Client: The target is a BON domain-containing protein: MVTNPKLIPSPKRVHKENVLRAVRRRIDDCRYGFMFRKVSAEFEQGNLILRGCVPSFYLKQNLQELLREIPYVEQVVNDVDVINSCGLSSVRTRKSCC

The starting minibinder is: SNRDEDAAIELMSYQINFAEEVLEEKGVSGKDQFKIGPKIVEMVNDYVMAFLEENADKSDEEFEAAVEALKEELEPIVLKELEKLVAALN

In silico complex, binder last:
Amino acid sequence: MVTNPKLIPSPKRVHKENVLRAVRRRIDDCRYGFMFRKVSAEFEQGNLILRGCVPSFYLKQNLQELLREIPYVEQVVNDVDVINSCGLSSVRTRKSCC
Amino acid sequence: SNRDEDAAIELMSYQINFAEEVLEEKGVSGKDQFKIGPKIVEMVNDYVMAFLEENADKSDEEFEAAVEALKEELEPIVLKELEKLVAALN
């Protein structure tokens, strides 16, 4: 009976799909997961690679903690940038009053 | 809606960055900042979600003003919680 997901083949499509689904589920279950809307994840040979941006250093670290111990993930590579304006869209109210 | 999400990101980012500045000024170690940071994020999120619910029916102009007002209102609350959490590190 296999209880340890650290057996390491080359990642197969099913393992990659399971890892990325787990990432999506954990972000969706996070009450402030909307703060990660500019983050992307890739899975390659046991490495979960995080890219994109977040608006604070605490959120970069919280993201890494949120994604700990996902099956088949041997390492989290946190390449996310901290950019204070990350995630904000340009929404402007017209100045003319109706 | 995009308005709510944009406001939430703005409000969360503002207060989290404020908290980081306060902890750095107080000389809190990086390891201890990791203990405190998640607690502050959860608390600020609770205030932001309540704010969005309470202000859902405002015009965009009134809503933007309310967002700016909340930044000022939350700073002393965040500071008080930070002081409590720092004191508890012993």
């Amino acid at each position: 009976m296999v209880t340890n997901p650290k057996l390491i083949p080359s990642p197969k499509r099913v393992h990659k799909e399971n890892v990325l689904r787990a990432v999506r589920r954990r972000i969706d279950d996070c009450r402030y997961g909307f703060m990660f809307r500019k983050v992307s994840a890739e899975f390659e040979q046991g490495n979960l690679i995080l890219r994109g941006c977040v608006p604070s250093f605490y959120l970069k670290q919280n993201l890494q903690e949120l994604l700990r111990e996902i099956p088949y993930v041997e390492q989290v590579v946190n390449d996310v940038d901290v950019i204070n304006s990350c995630g904000l869209s340009s929404v402007r109210t017209r100045k003319s009053c109706c | 809606s995009n308005r709510d999400e944009d406001a939430a990101i703005e409000l969360m980012s503002y207060q989290i960055n404020f908290a980081e500045e306060v902890l750095e000024e107080k000389g809190v170690s990086g390891k201890d900042q990791f203990k405190i940071g998640p607690k502050i994020v959860e608390m600020v999120n609770d205030y932001v979600m309540a704010f969005l619910e309470e202000n859902a029916d405002k015009s965009d102009e009134e809503f933007e003003a309310a967002v700016e007002a909340l930044k000022e209102e939350l700073e002393p609350i965040v500071l008080k919680e930070l002081e409590k959490l720092v004191a508890a590190l012993n």

Consultant: Every structure and outcome here comes from computation, not from an assay.

Client: Binder I16 rests on target Y58 and L59, V41 on Y32, and D46 pairs with R31. What's the predicted binding outcome of I16V, V41R and D46E?

Consultant: A large reduction, so the start remains the parent, our best design so far. No reliable complex emerges. Arginine may suit the nonpolar contact poorly, but the swaps can't be separated.

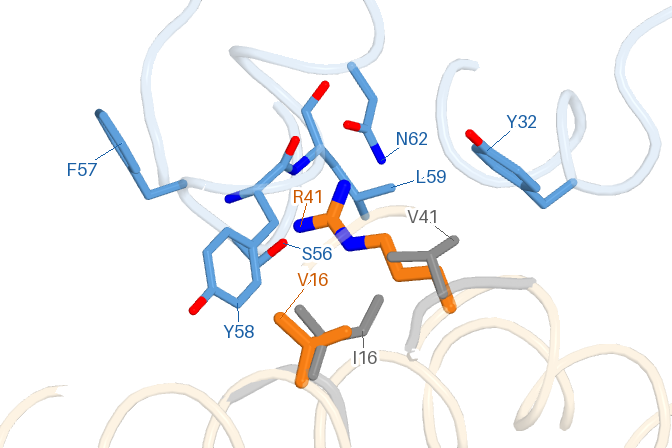
V41R and I16V overlaid on the parent's pose near target Y32, Y58 and L59, with old side chains gray, new ones orange and target residues blue. Each close-up shows one of several predicted models, with close polar atoms joined by dashes; a bond that most other predictions lack is treated as absent in the text.

Client: Binder D6 forms a salt bridge with target R37; D60 has no stable contact. True or false: D6K with D60Q would cost predicted binding.

Consultant: True, binding is lost. K6 only grazes target L88, and losing the charge pair is the likely cause.

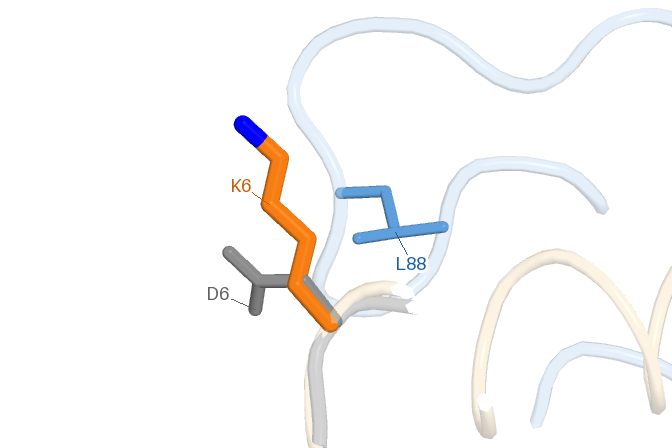
D6K near target L88, with the parent overlaid on the new pose.

Client: Binder E5 and I9 both touch target F34 and R37, while E20 hydrogen-bonds to the target backbone at F57 and Y58. True or false: E5Q, I9D and E20L would favor modelled binding.

Consultant: False; they strongly disfavor it, leaving no credible pose. Plausibly, aspartate puts charge into a greasy patch, while leucine cannot accept those hydrogen bonds.

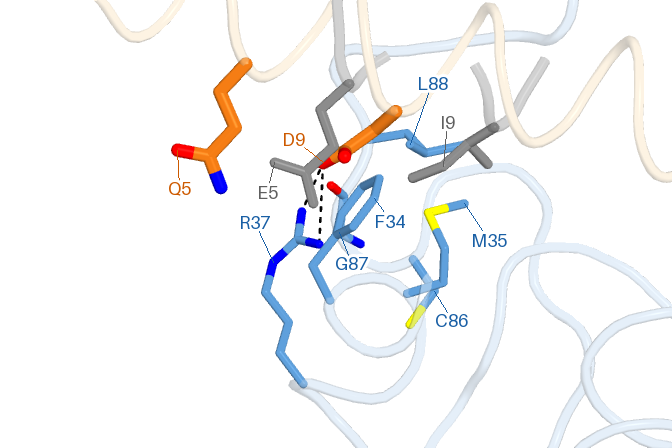
I9D and E5Q beside target F34, M35 and R37.

Client: Binder N17 skims target P55, S56 and N84, near E20's backbone bonds. Is predicted complex formation favored or disfavored by N17L with E20D?

Consultant: Disfavored. L17 settles against target N84, but D20 loses the backbone bonds, probably because it is too short.

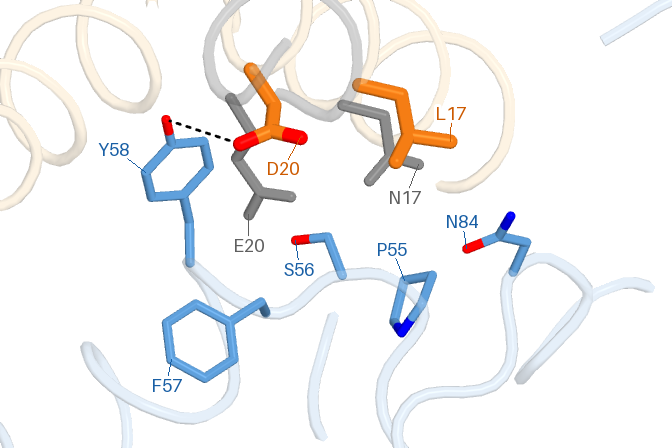
E20D and N17L near target F57, Y58 and N84.

Client: Binder F63, in helix 3, makes no lasting target contact. What's the expected outcome of F63L?

Consultant: No meaningful shift. Leucine doesn't engage the target either.

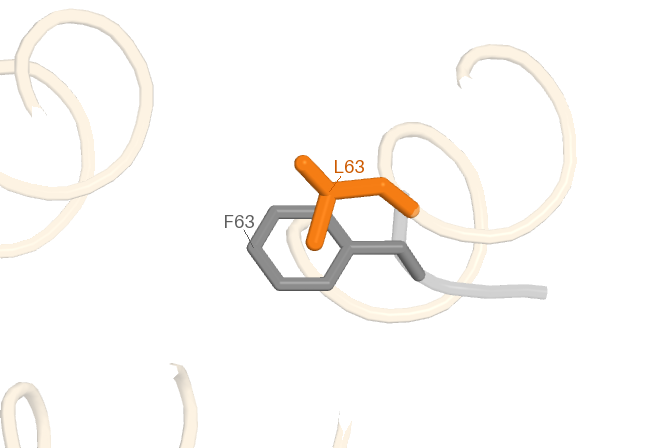
F63L, with no target residue close enough to draw.

Client: Binder A8 touches target F34, I9 lies against F34, M35, R37 and G87, and E64 has no steady partner. Would A8I, I9F and E64L cost predicted binding?

Consultant: Yes. The pose shifts, F9 reaches target K38, and binder I16 leaves target L59. The combined bulk on helix 1 may be responsible.

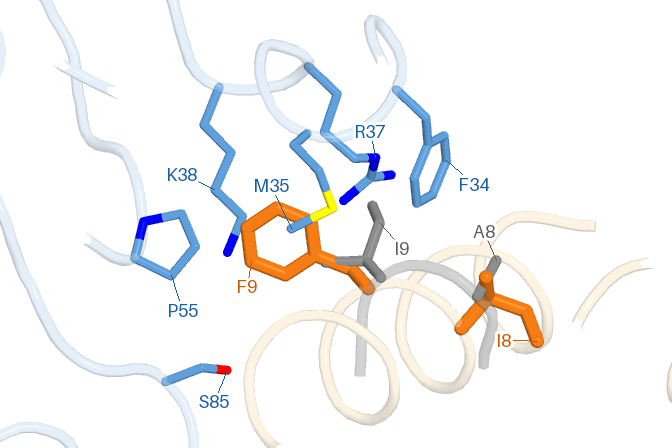
I9F and A8I near target F34, M35 and K38, with the parent overlaid on the new pose.

Client: Binder E20 and Q33 hydrogen-bond to target Y58, which binder G37 brushes. Would E20W, Q33Y and G37N favor computed binding?

Consultant: No, it falls sharply, with no dependable pose. Lost hydrogen bonds and crowding around target Y58 could both contribute.

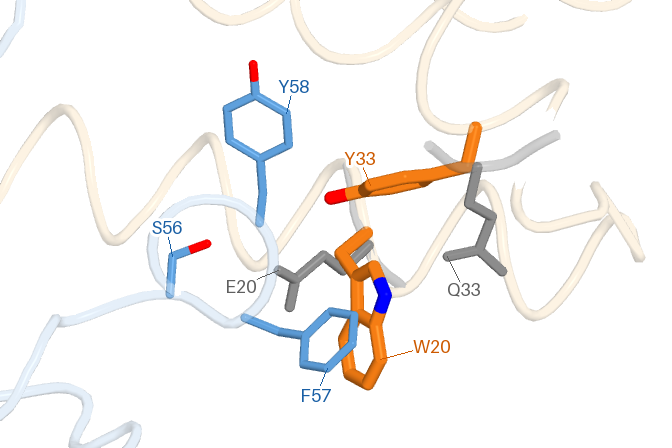
E20W and Q33Y beside target S56, F57 and Y58.

Client: Binder S13 sits on target P55, N45 hardly reaches R31, Y32 and F34, and F63 has no target partner. Do S13T, N45L and F63L favor or disfavor the modelled complex?

Consultant: They favor it, and this mutant becomes the parent. T13 keeps target P55, while L45, on helix 2, nestles against R31, Y32 and F34. Leucine probably suits those aromatic rings, though its effect isn't isolated.

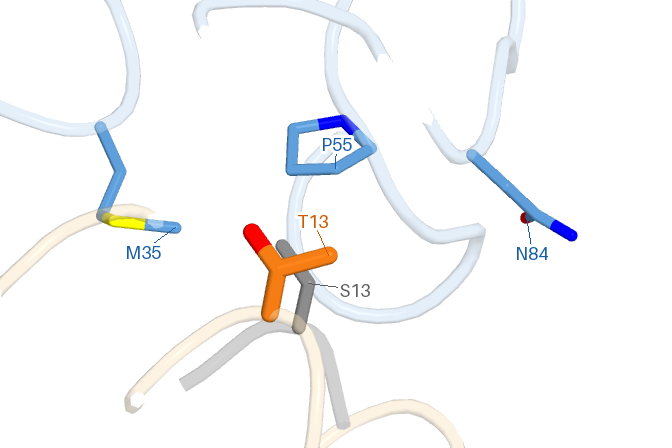
S13T near target M35, P55 and N84.

Client: What's the predicted outcome of L45Q alone, at that same patch?

Consultant: A large reduction. Q45 hydrogen-bonds to target R31 but gives up Y32 and F34, suggesting that nonpolar coverage matters more here than an added polar bond.

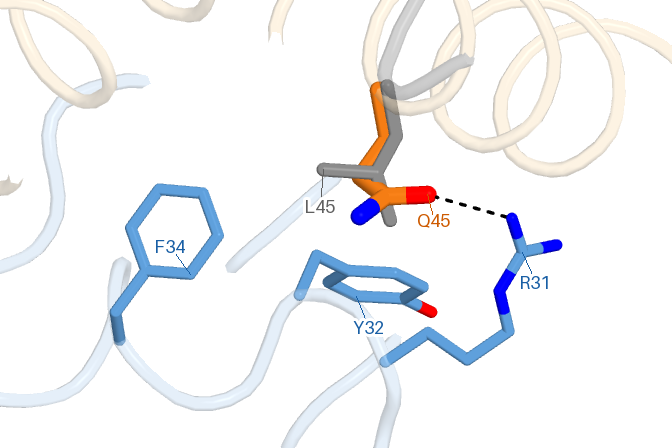
L45Q beside target R31, Y32 and F34.

Client: Neither E21 nor G37 of the parent contacts the target consistently. True or false: E21R with G37I would cost predicted binding.

Consultant: False; it gains, and both swaps carry forward. I37 lies against target Y58, while R21 finds no partner. Covering the ring plausibly outweighs contacts lost elsewhere, although binder N17 also gains a hydrogen bond to target N84.

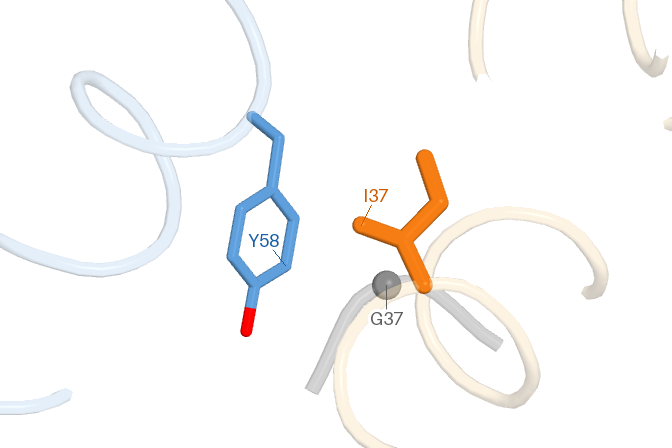
G37I beside target Y58.

Client: Binder E10 grazes target L88, M12 covers F34 and M35, and E20 bonds to Y58's backbone. Would E10N, M12H and E20R favor modelled binding?

Consultant: No, they heavily disfavor it, and the placement becomes uncertain. Histidine may cover the greasy patch poorly, and arginine cannot replace glutamate as a hydrogen-bond acceptor.

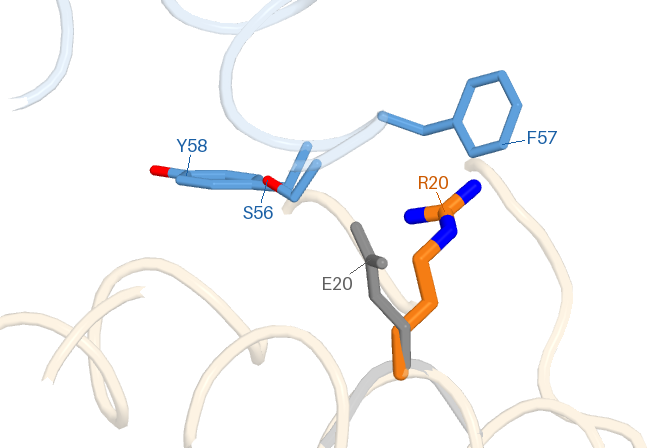
E20R overlaid on the parent's pose near target S56, F57 and Y58.

Client: Binder E5 and D46 pair with target R37 and R31 respectively, and I9 sits by F34 and M35. Is predicted complex formation favored by E5Q, I9R and D46R?

Consultant: It's disfavored. Both salt bridges vanish. R9 bonds to target F34's backbone but lies near R37, where like charges probably repel.

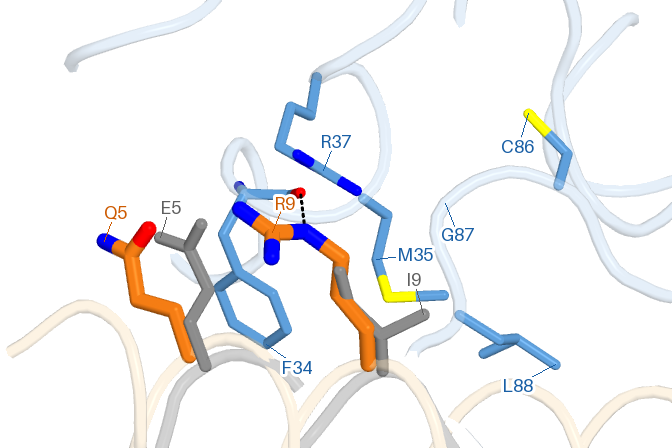
I9R and E5Q near target F34, M35 and R37.

Client: Binder E10 brushes target L88, and V41 touches Y32 and Y58. What's the computed outcome of E10K with V41W?

Consultant: A large reduction. K10 leans on target L88, and W41 meets Y32, M35 and L59, while binder I16 loses L59. Tryptophan may disrupt neighboring packing, but the contacts don't clearly explain so steep a drop.

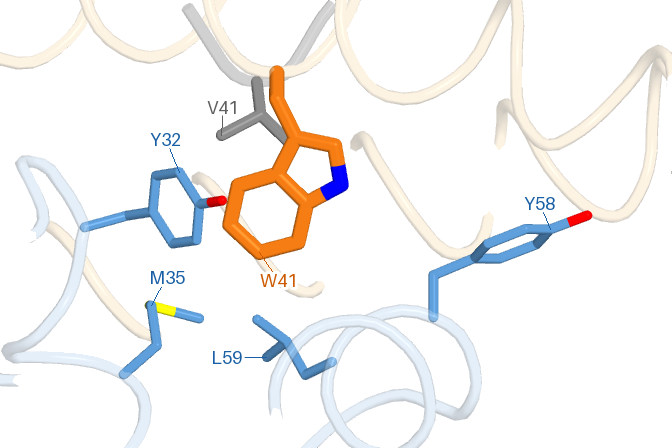
V41W among target Y32, M35, Y58 and L59.

Client: Binder I37 covers target Y58, and L45 currently touches R31 and F34. Would I37G with L45Y cost expected binding?

Consultant: It would. Y45 contacts target R31, Y32 and F34, but G37 scarcely reaches Y58. Uncovering that ring is a likely cost, though the new tyrosine may contribute.

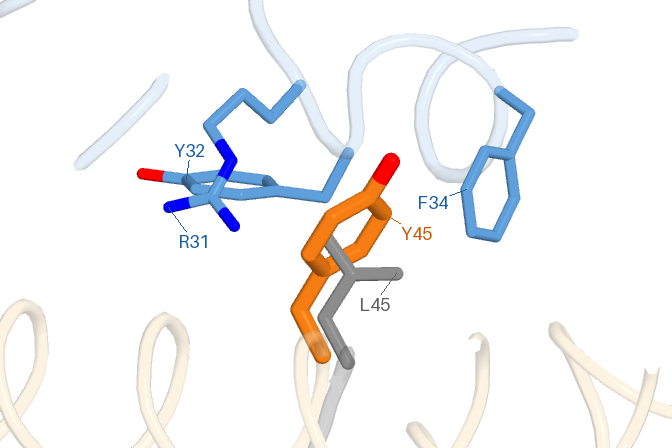
L45Y beside target R31, Y32 and F34.

Client: Binder N2 skims target R37, E10 skims L88, and N17 bonds to N84. True or false: N2D, E10Q and N17M would favor predicted binding.

Consultant: False; it is essentially unaffected, and the parent stays. Q10 rests on target L88 and M17 on N84, perhaps offsetting the lost hydrogen bond.

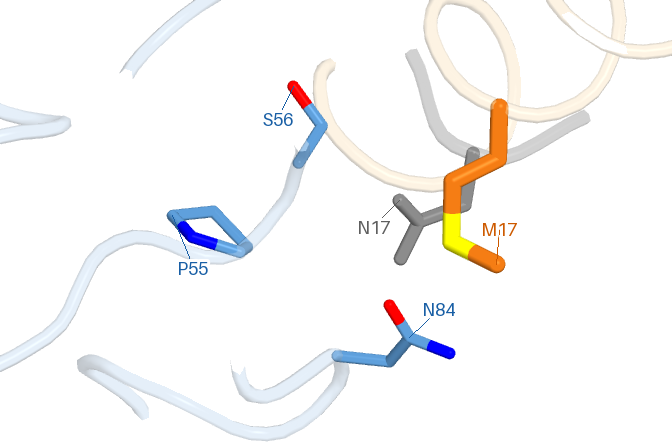
N17M near target P55, S56 and N84.

Client: Binder P38, in helix 2, presses on target Y58. Does P38G favor or disfavor the modelled complex?

Consultant: It favors it, giving a new parent. G38 only grazes Y58, but binder D6, L45 and E64 gain contacts with target S89, Y32 and R92 respectively. Removing proline may let the helix settle better.

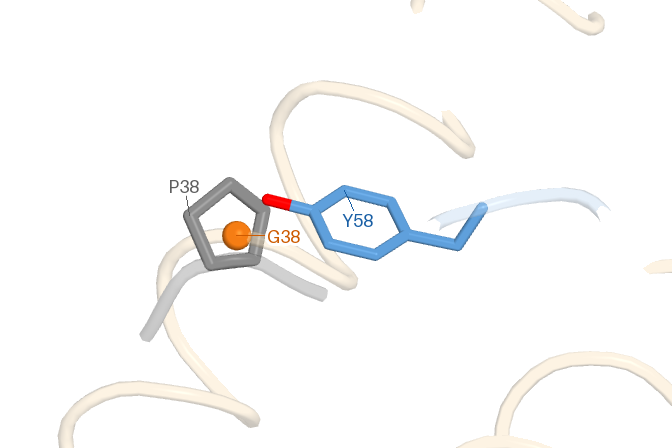
P38G beside target Y58.

Client: Binder I9 touches target F34, M35, R37, G87 and L88, while G38 brushes Y58. What's the predicted outcome of I9F with G38W?

Consultant: No meaningful shift, so neither is kept. F9 adds target P55 and C86, W38 makes only glancing contacts, and binder N17 loses its bond to target N84. Gains and losses may cancel, and position 38 apparently needn't be tiny.

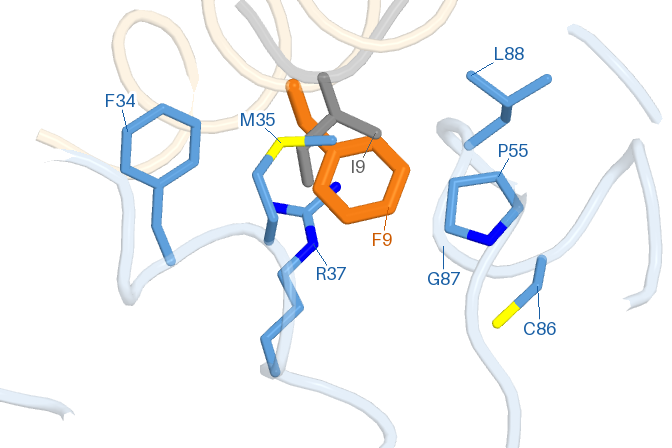
I9F among target F34, M35, P55 and C86.

Client: Which design comes out best?

Consultant: The one carrying S13T, E21R, G37I, P38G, N45L and F63L, predicted to bind far better than the start, with a confidently modelled interface: SNRDEDAAIELMTYQINFAERVLEEKGVSGKDQFKIIGKIVEMVLDYVMAFLEENADKSDEELEAAVEALKEELEPIVLKELEKLVAALN

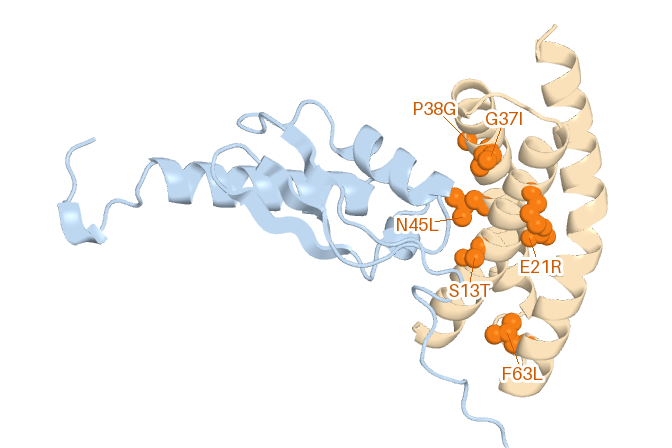
The final complex, with the target pale blue, the binder pale orange and side chains changed from the start as orange spheres.

Client: What does this target want from a binder?

Consultant: The predictions favor nonpolar side chains over its aromatic residues. Binder L45, against target Y32 and F34, is the best-supported choice. Binder I9 and M12 cover target F34 and M35, I16 meets L59, and I37 and V41 cover Y58.

Around these, they favor acidic binder residues: E5 and D6 for target R37, E42 and D46 for R31, and E20 for Y58's backbone. Every mutant replacing E20 fares worse, though none changes it alone.

On the binder, they argue against glutamine at 45 and proline at 38. Less certainly, because those swaps come in groups, they discourage charge at 9, positive residues at 6 and 46, and bulky side chains at 41.